Engineer: The target is a deacetylase PdaC domain-containing protein from Flammeovirgaceae.

Target sequence: MKLFSLLYFVVVLFNPFSGSSPTLPENNISIIKRGFNKNYPQLSYQLNISYPEILDENHEKHYELNLAVQKIMSAAITDFQGKLQKKGNASNFGYSYLNLDYNICRQYHGVLSVKFEKRTFYSGSGLKNPIDLSKTINYDVSRNRFIYIGDLFKPEVDYSKDLINYINSKYGCKFESPAVLNNFCIESTDLVIIIDDSEKNQNNKNVCENEIRIPWIDIEDILDEDNVGYKFLKGIKK

Starting minibinder: DLFEDFMFFLSFEFIEEWVDLQPLFQELQKTGSEDDIKEFKEKFEKFKDWLEKNPNGDDEEKEKYFEELKELLKKMLERDQ

Folding the sequences together gives this model.
Amino acid sequence: MKLFSLLYFVVVLFNPFSGSSPTLPENNISIIKRGFNKNYPQLSYQLNISYPEILDENHEKHYELNLAVQKIMSAAITDFQGKLQKKGNASNFGYSYLNLDYNICRQYHGVLSVKFEKRTFYSGSGLKNPIDLSKTINYDVSRNRFIYIGDLFKPEVDYSKDLINYINSKYGCKFESPAVLNNFCIESTDLVIIIDDSEKNQNNKNVCENEIRIPWIDIEDILDEDNVGYKFLKGIKK
Amino acid sequence: DLFEDFMFFLSFEFIEEWVDLQPLFQELQKTGSEDDIKEFKEKFEKFKDWLEKNPNGDDEEKEKYFEELKELLKKMLERDQ
């Protein structure tokens, strides 16, 4: 117990949290990895949850971002527990599980981009298991507002048509609905569109990868030069 | 739906404890008397209102409320079986 605490403390001192947070000029948020595991043997399921707790420049909980994280986590847990109850008490053989985790796509130049990955397994349900779904948070820290896919592009451009044509042409995908564009990560060199298994299993035979990378340089002509997506990603400030 | 809205008022630490209550309440809604379901909802709403008015409230009081709700659900489930 004390040895694990000492090792964790030493790792934290050498990690970016202890050494880099005071020196980031525009992104004054910090992220603490938190989580819990719950095992319910009599109900034959478990929860394995990891989530980011987000702190502002005063080391206080960032209200808007933590609320968004709480909403994603609560929806995942509530949906999982509700589906277990609906599948019936007498038909449950073996264990079921919910795993929720996250990855940081970007924390730089006033942009936070986070991908949450949910995996659920419903034992004895007849469902196609496991079921993978992703959710993302994209946030302009300096303006204190969420970033949506349309915010990245010039208002006069039909960005959804251009992006879907790009994806279908370059990756051989057959997407028709712009709804697939709503789940994205902002990375340093790429816009990353995240495709859930449900989008692949609809009436379209999509053989696309789960992550579609679109280099910013390939779409810079349609980016809004005055918006967070283009300016901050290229390191240009005005 | 009641529990989903409630989670907006909970810190992350209390969400972990809340996941233990949800299956108990779902069972009460299926097997419990109308009076017991009404009583639990009223007590839950009082706790929710207290949290809204006391966002920096003492953690010991919050834990006490949670334990009271959990024990109430257990008693109602035993009584209503």
């Amino acid at each position: 117990m004390k040895l694990f605490s000492l090792l964790y403390f030493v790792v934290v001192l050498f990690n970016p949290f202890s050494g880099s947070s005071p020196t980031l000029p525009e992104n004054n948020i910090s992220i603490i990895k938190r989580g819990f595991n719950k095992n319910y043997p009599q109900l034959s399921y478990q929860l394995n949850i990891s989530y980011p707790e987000i702190l502002d420049e005063n080391h206080e909980k960032h209200y808007e971002l933590n609320l968004a994280v709480q909403k994603i986590m609560s929806a995942a847990i509530t949906d999982f527990q509700g589906k277990l109850q609906k599948k019936g008490n007498a038909s449950n053989f073996g264990y079921s599980y919910l795993n929720l985790d996250y990855n940081i796509c970007r924390q730089y130049h006033g942009v936070l981009s986070v991908k949450f990955e949910k995996r659920t397994f419903y034992s004895g349900s007849g469902l196609k298991n496991p079921i993978d779904l992703s959710k993302t948070i994209n946030y302009d820290v300096s303006r204190n507002r969420f970033i949506y896919i349309g915010d990245l592009f010039k208002p006069e451009v039909d960005y959804s048509k251009d992006l879907i044509n790009y994806i279908n042409s370059k990756y051989g995908c057959k997407f028709e609905s712009p709804a697939v564009l709503n789940n994205f990560c902002i990375e340093s060199t790429d816009l990353v569109i995240i495709i859930d298994d449900s989008e692949k299993n609809q009436n379209n035979k999509n053989v696309c990868e789960n992550e579609i990378r679109i280099p910013w340089i390939d779409i810079e002509d349609i980016l809004d030069e005055d918006n967070v997506g283009y300016k901050f990603l290229k390191g240009i400030k005005k | 739906d009641l529990f989903e809205d409630f989670m907006f008022f909970l810190s992350f630490e209390f969400i972990e404890e809340w996941v233990d209550l949800q299956p108990l309440f779902q069972e009460l809604q299926k097997t419990g008397s109308e009076d017991d379901i009404k009583e639990f909802k009223e007590k839950f709403e009082k706790f929710k209102d207290w949290l809204e008015k006391n966002p920096n409230g003492d953690d010991e009081e919050k834990e006490k409320y949670f334990e009271e709700l959990k024990e109430l659900l257990k008693k109602m489930l035993e009584r209503d079986q």

Analyst: All structures and effects here are computed predictions, judged at the interface rather than measured.

Engineer: What happens on changing binder methionine 7 to tyrosine and phenylalanine 12 to leucine?

Analyst: Loop residue Met7 rests on target Ser74; Phe12, in the first helix, contacts target Tyr51, Glu53, Asn66, Val69, Gln70 and Met73. Computed binding goes up, making this the baseline. Tyr7 adds target Ile77 and a hydrogen bond to Gln81, while Leu12 retains much of the old packing. Either change could be responsible.

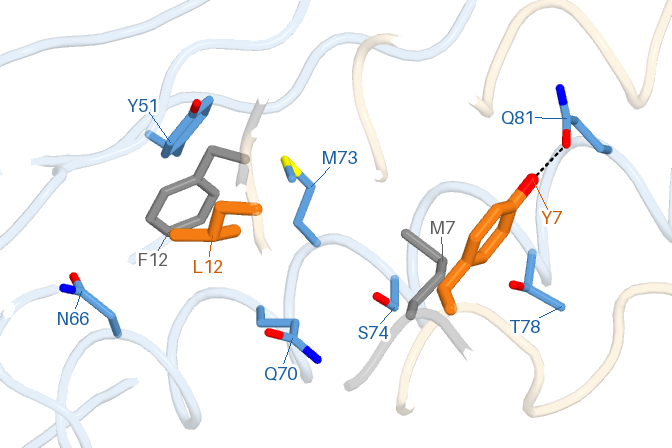
Tyr7 and Leu12 near target Tyr51, Ser74 and Gln81, with old side chains gray, new ones orange and target residues blue. Only one of the repeated predictions is pictured each time, with dashes for its possible hydrogen bonds; the text follows the consensus of the predictions, so the two can differ.

Engineer: And isoleucine 15 to phenylalanine, with glutamate 27 to glutamine?

Analyst: These helix residues touch target Met73 and Gln42, respectively. Computed binding goes down. Phe15 spreads across target Phe36, Gln70, Met73, Ser74 and Ile77, but Gln27 only grazes target Leu43. Binder Tyr7 and Phe8 lose hydrogen bonds, which may outweigh the added packing.

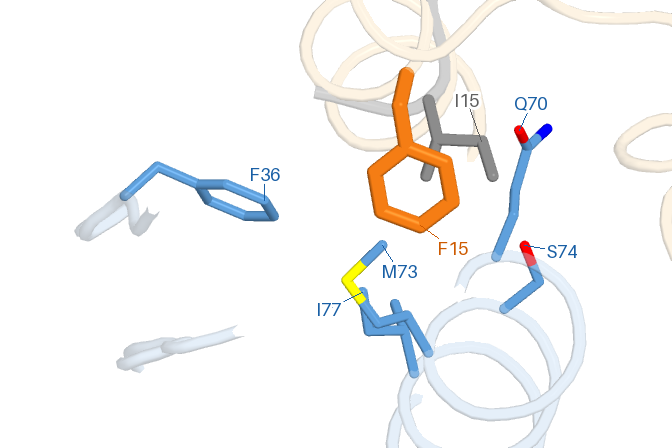
Isoleucine 15 to phenylalanine, beside target Phe36, Met73 and Ile77.

Engineer: What about phenylalanine 3 to lysine, phenylalanine 9 to tryptophan and glutamate 16 to tyrosine?

Analyst: The two loop phenylalanines skim target Thr78 and Gln70, and Glu16 lies against target Phe36. Computed binding drops sharply. No reliable placement of the binder emerges, so contacts cannot identify the cause.

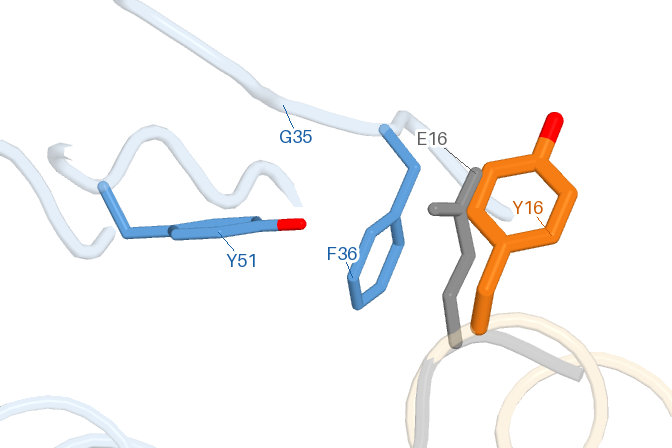
Glutamate 16 to tyrosine, overlaid on the baseline pose near target Phe36 and Tyr51.

Engineer: Phenylalanine 3 to alanine and leucine 10 to phenylalanine?

Analyst: Phe3 grazes target Thr78, and loop residue Leu10 makes a backbone hydrogen bond with target Gln70. Computed binding falls. Both contacts survive, so the cause may be indirect: binder Gln26 leaves target Leu43, and binder Gln29 loses its hydrogen bond to target Gln85.

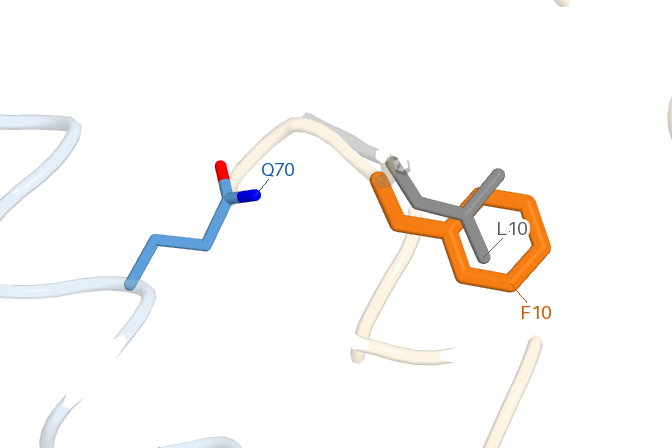
Leucine 10 to phenylalanine, beside target Gln70.

Engineer: How about glutamate 4 to aspartate and proline 23 to alanine?

Analyst: Glu4 brushes target Thr78 from the loop, while Pro23 sits against target Tyr40. Computed binding rises, and both changes enter the baseline. Those contacts persist, binder Glu16 gains a salt bridge to target Lys38, and binder Val19 reaches target Tyr40, though the loop loses hydrogen bonds. Removing proline plausibly lets the helix settle better.

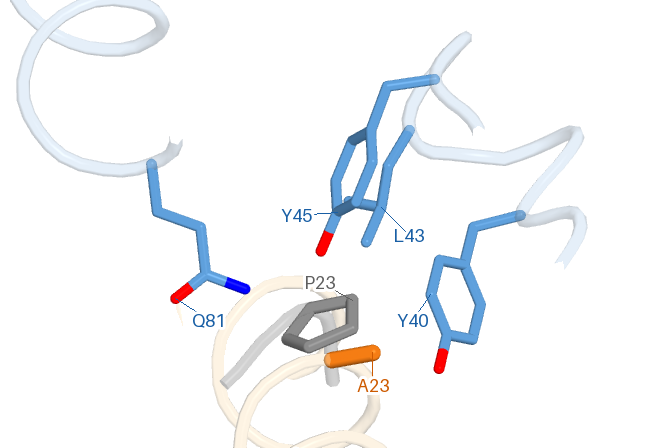
Proline 23 to alanine, near target Tyr40, Leu43 and Tyr45.

Engineer: Phenylalanine 9 to tyrosine, with lysine 30 to glutamate?

Analyst: Phe9 has no consistent partner, and helix residue Lys30 skims target Gln42 and Leu43. Computed binding goes down. Neither replacement finds a firm contact, while binder Ile15 and Val19 lose some packing, perhaps reflecting a shifted helix.

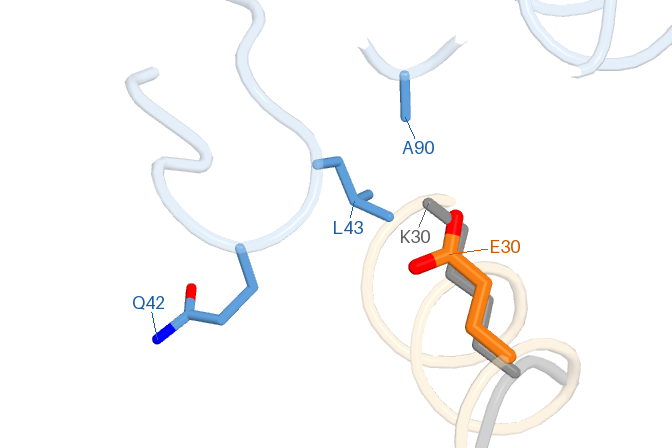
Lysine 30 to glutamate, near target Gln42, Leu43 and Ala90.

Engineer: Suppose phenylalanine 9 to tyrosine comes with leucine 12 to tyrosine.

Analyst: Leu12 nestles among target Tyr51, Asn66, Val69, Gln70 and Met73. This variant lowers computed binding. Tyr12 hydrogen-bonds to target Glu53 but gives up Val69 and Met73, possibly a poor trade for nonpolar packing. Tyr9, still without a partner, could also contribute.

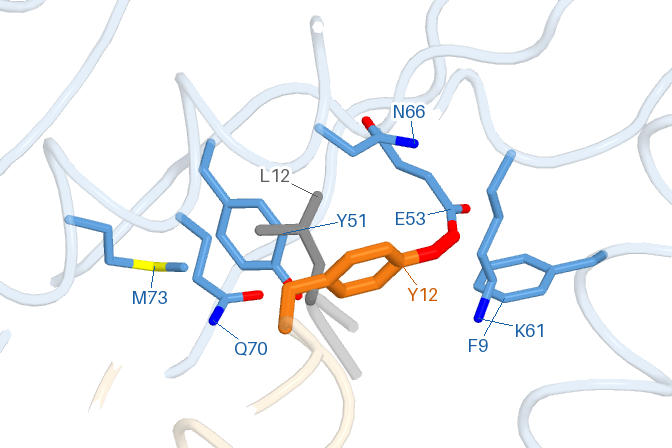
Leucine 12 to tyrosine, among target Tyr51, Glu53 and Lys61.

Engineer: What of valine 19 to glutamate and alanine 23 to glutamate?

Analyst: Val19 meets target Phe36, Tyr40, Leu47 and Ile77, and Ala23 shares that tyrosine. Computed binding goes far down, leaving no dependable pose. Burying negative charges against this hydrophobic patch is probably costly.

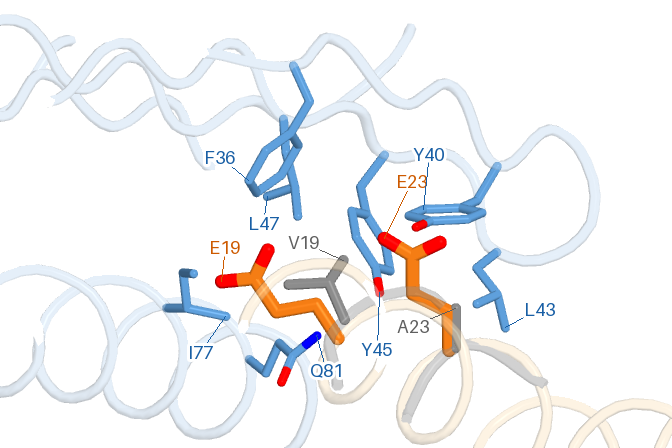
Glutamates at 19 and 23, overlaid on the baseline pose near target Phe36, Tyr40 and Leu47.

Engineer: And isoleucine 15 to phenylalanine with glutamine 22 to valine?

Analyst: Ile15 touches target Gln70 and Met73; Gln22 hydrogen-bonds to target Gln81. Computed binding goes up, giving a new baseline. Phe15 adds target Phe36 and Ser74, and Val22 rests against target Gln81. The ring probably covers this surface better, but its earlier result suggests that any benefit depends on the surrounding changes.

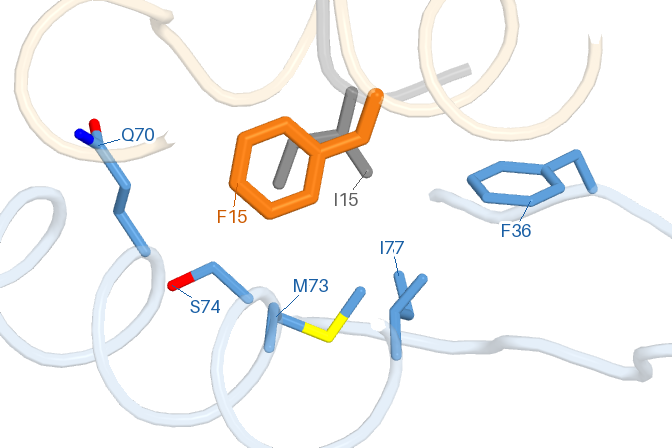
Isoleucine 15 to phenylalanine, among target Phe36, Gln70, Met73 and Ser74.

Engineer: Leucine 12 to arginine and lysine 30 to isoleucine?

Analyst: Leu12 contacts target Tyr51, Val69, Gln70 and Met73, while Lys30 now hydrogen-bonds to the backbone of target Gln42. Computed binding declines. Arg12 retains only target Tyr51 and approaches target Arg34, and Ile30 cannot make the hydrogen bond. Lost contacts and charge repulsion are likely causes.

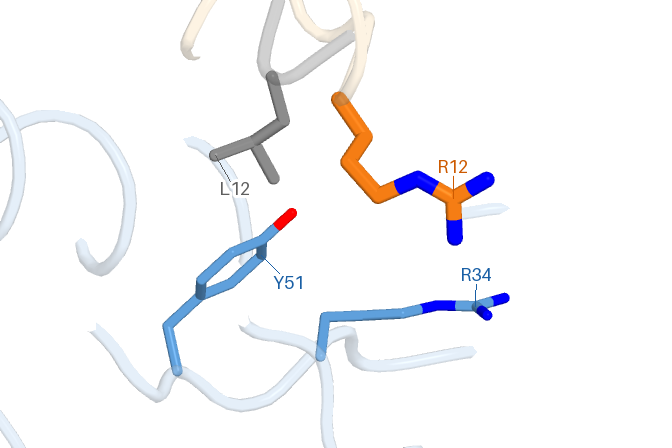
Leucine 12 to arginine near target Arg34 and Tyr51, with the old binder overlaid on the new pose.

Engineer: What about leucine 10 to asparagine and valine 19 to histidine?

Analyst: Leu10 has its backbone bond with target Gln70, and Val19 occupies the patch around target Phe36 and Leu47. Computed binding falls steeply, and the binder's position becomes uncertain. As with glutamate, a larger, polar residue probably suits position 19 poorly, although neither change occurs alone.

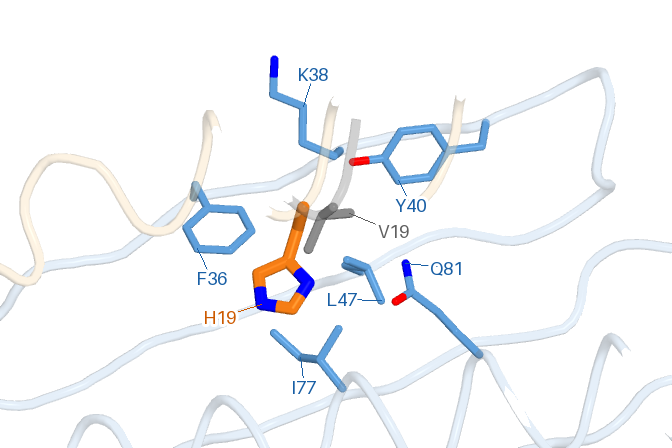
Valine 19 to histidine, near target Phe36, Tyr40, Leu47 and Ile77.

Engineer: Leucine 10 to glycine, with lysine 30 to arginine?

Analyst: The old residues hydrogen-bond with target Gln70 and Gln42, respectively. Computed binding goes down. Gly10 keeps its backbone bond, but Arg30 merely brushes target Gln42 and Leu43, and binder Tyr7 and Trp18 lose packing. Glycine may loosen the loop.

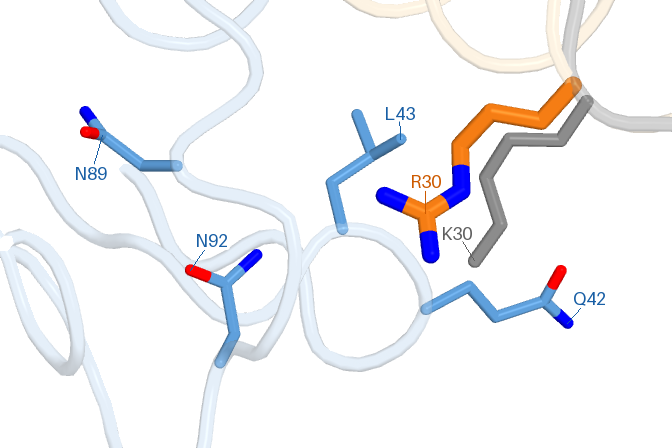
Lysine 30 to arginine, near target Gln42, Leu43 and Asn92.

Engineer: And leucine 10 to alanine, again with lysine 30 to arginine?

Analyst: Starting from those same contacts, computed binding holds about level, so the baseline stays. Ala10 keeps the backbone bond, and binder Tyr7 and Phe8 regain hydrogen bonds to target Gln81 and Gln70. Only position 10 separates this variant from the previous one, suggesting that backbone restraint matters more there than bulk.

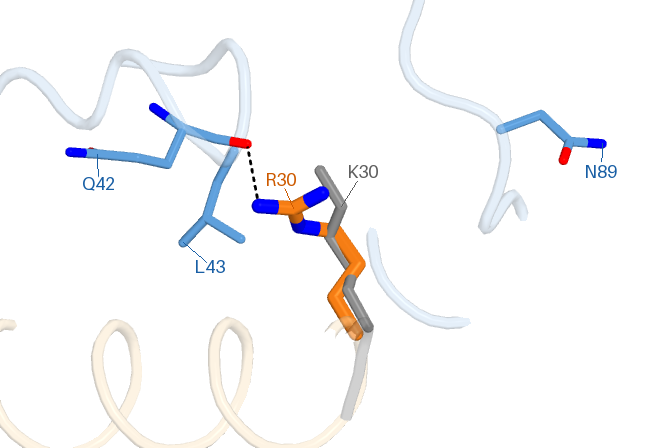
Lysine 30 to arginine, beside target Gln42, Leu43 and Asn89.

Engineer: Tryptophan 18 to alanine, glutamine 29 to leucine and lysine 30 to arginine?

Analyst: Along the helix, Trp18 lies on target Ser74 and Thr78, Gln29 hydrogen-bonds to target Gln85, and Lys30 to target Gln42. Computed binding climbs sharply, and all three join the baseline. Ala18 has no stable contact, Leu29 leans on target Gln85, and Arg30 keeps lysine's bond. Binder Phe3 gains target Gln81 and Gly82, and binder Tyr7 regains target Ile77. Removing tryptophan may make room for the loop, but no change is isolated.

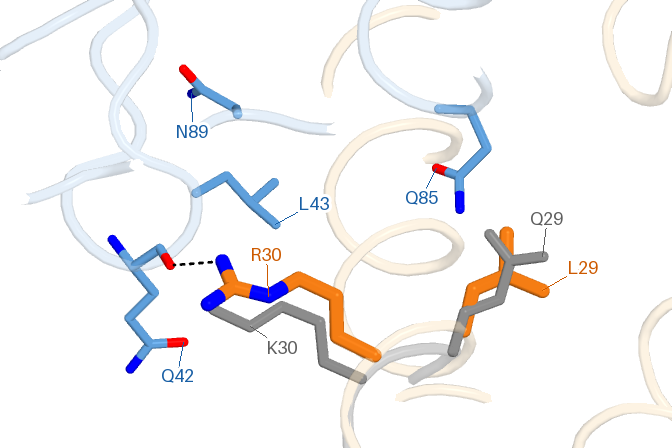
The changes to Leu29 and Arg30, near target Gln42, Leu43 and Gln85.

Engineer: How about glutamate 16 to phenylalanine and glutamate 27 to asparagine?

Analyst: Glu16 touches target Phe36 and pairs with Lys38; Glu27 contacts target Gln42 and Leu43. Computed binding is essentially unchanged, and the baseline stands. Phe16 retains target Phe36, and Asn27 retains target Leu43. New contacts from binder Val19 may offset the lost salt bridge.

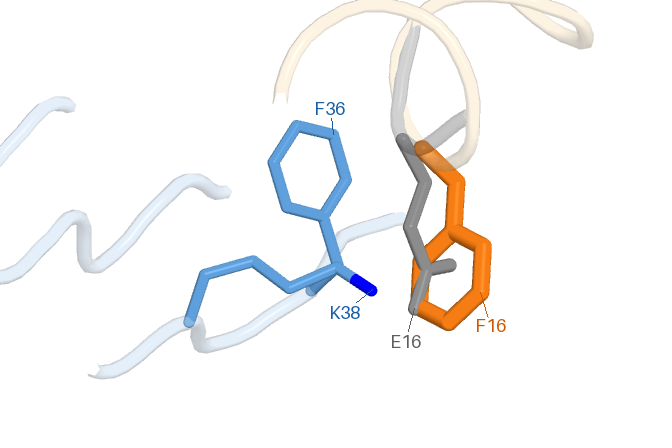
Glutamate 16 to phenylalanine, beside target Phe36 and Lys38.

Engineer: Tyrosine 7 to methionine and alanine 23 to glycine?

Analyst: Tyr7 covers target Ser74, Ile77 and Thr78 and hydrogen-bonds with Gln70 and Gln81; Ala23 touches target Tyr40. Computed binding drops heavily, with no trustworthy arrangement of the complex. Losing the ring, weakening the helix with glycine, or both could explain it.

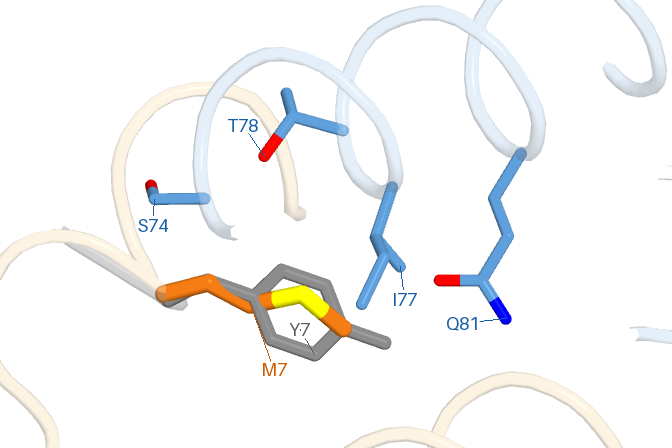
Tyrosine 7 to methionine, overlaid on the baseline pose near target Ser74, Ile77 and Gln81.

Engineer: Which design comes out best?

Analyst: The variant that introduces Ala18, Leu29 and Arg30, carrying forward Asp4, Tyr7, Leu12, Phe15, Val22 and Ala23. Its computed binding is far above the start's, and its predicted interface is confident.

Final sequence: DLFDDFYFFLSLEFFEEAVDLVALFQELLRTGSEDDIKEFKEKFEKFKDWLEKNPNGDDEEKEKYFEELKELLKKMLERDQ

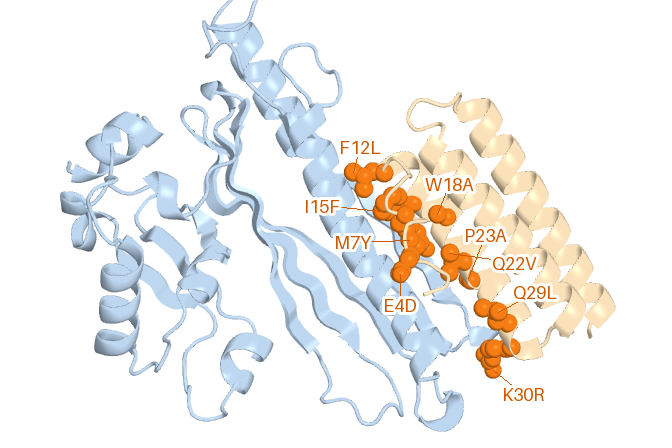
The final complex, with the target pale blue, the binder pale orange and changed side chains as orange spheres.

Engineer: What does this target want from a binder?

Analyst: The predictions favor a nonpolar helix face: leucine at 12 against target Tyr51, Val69 and Met73, phenylalanine at 15 and valine at 19 around target Phe36 and Ile77, and alanine at 23 against target Tyr40. The best design also has small residues at 18 and 22, and leucine at 29 against target Gln85.

Around that face, binder Glu13 pairs with target Lys61, binder Asp20 and the apparently replaceable Glu16 pair with target Lys38, and a basic residue at 30 bonds to target Gln42's backbone. The loop contributes aromatic packing from 3, 7 and 8, plus backbone bonds with target Gln70.

Although changes come in combinations, the predictions argue against polar or charged residues at 12 and 19, glycine at 10, and proline, glycine or glutamate at 23.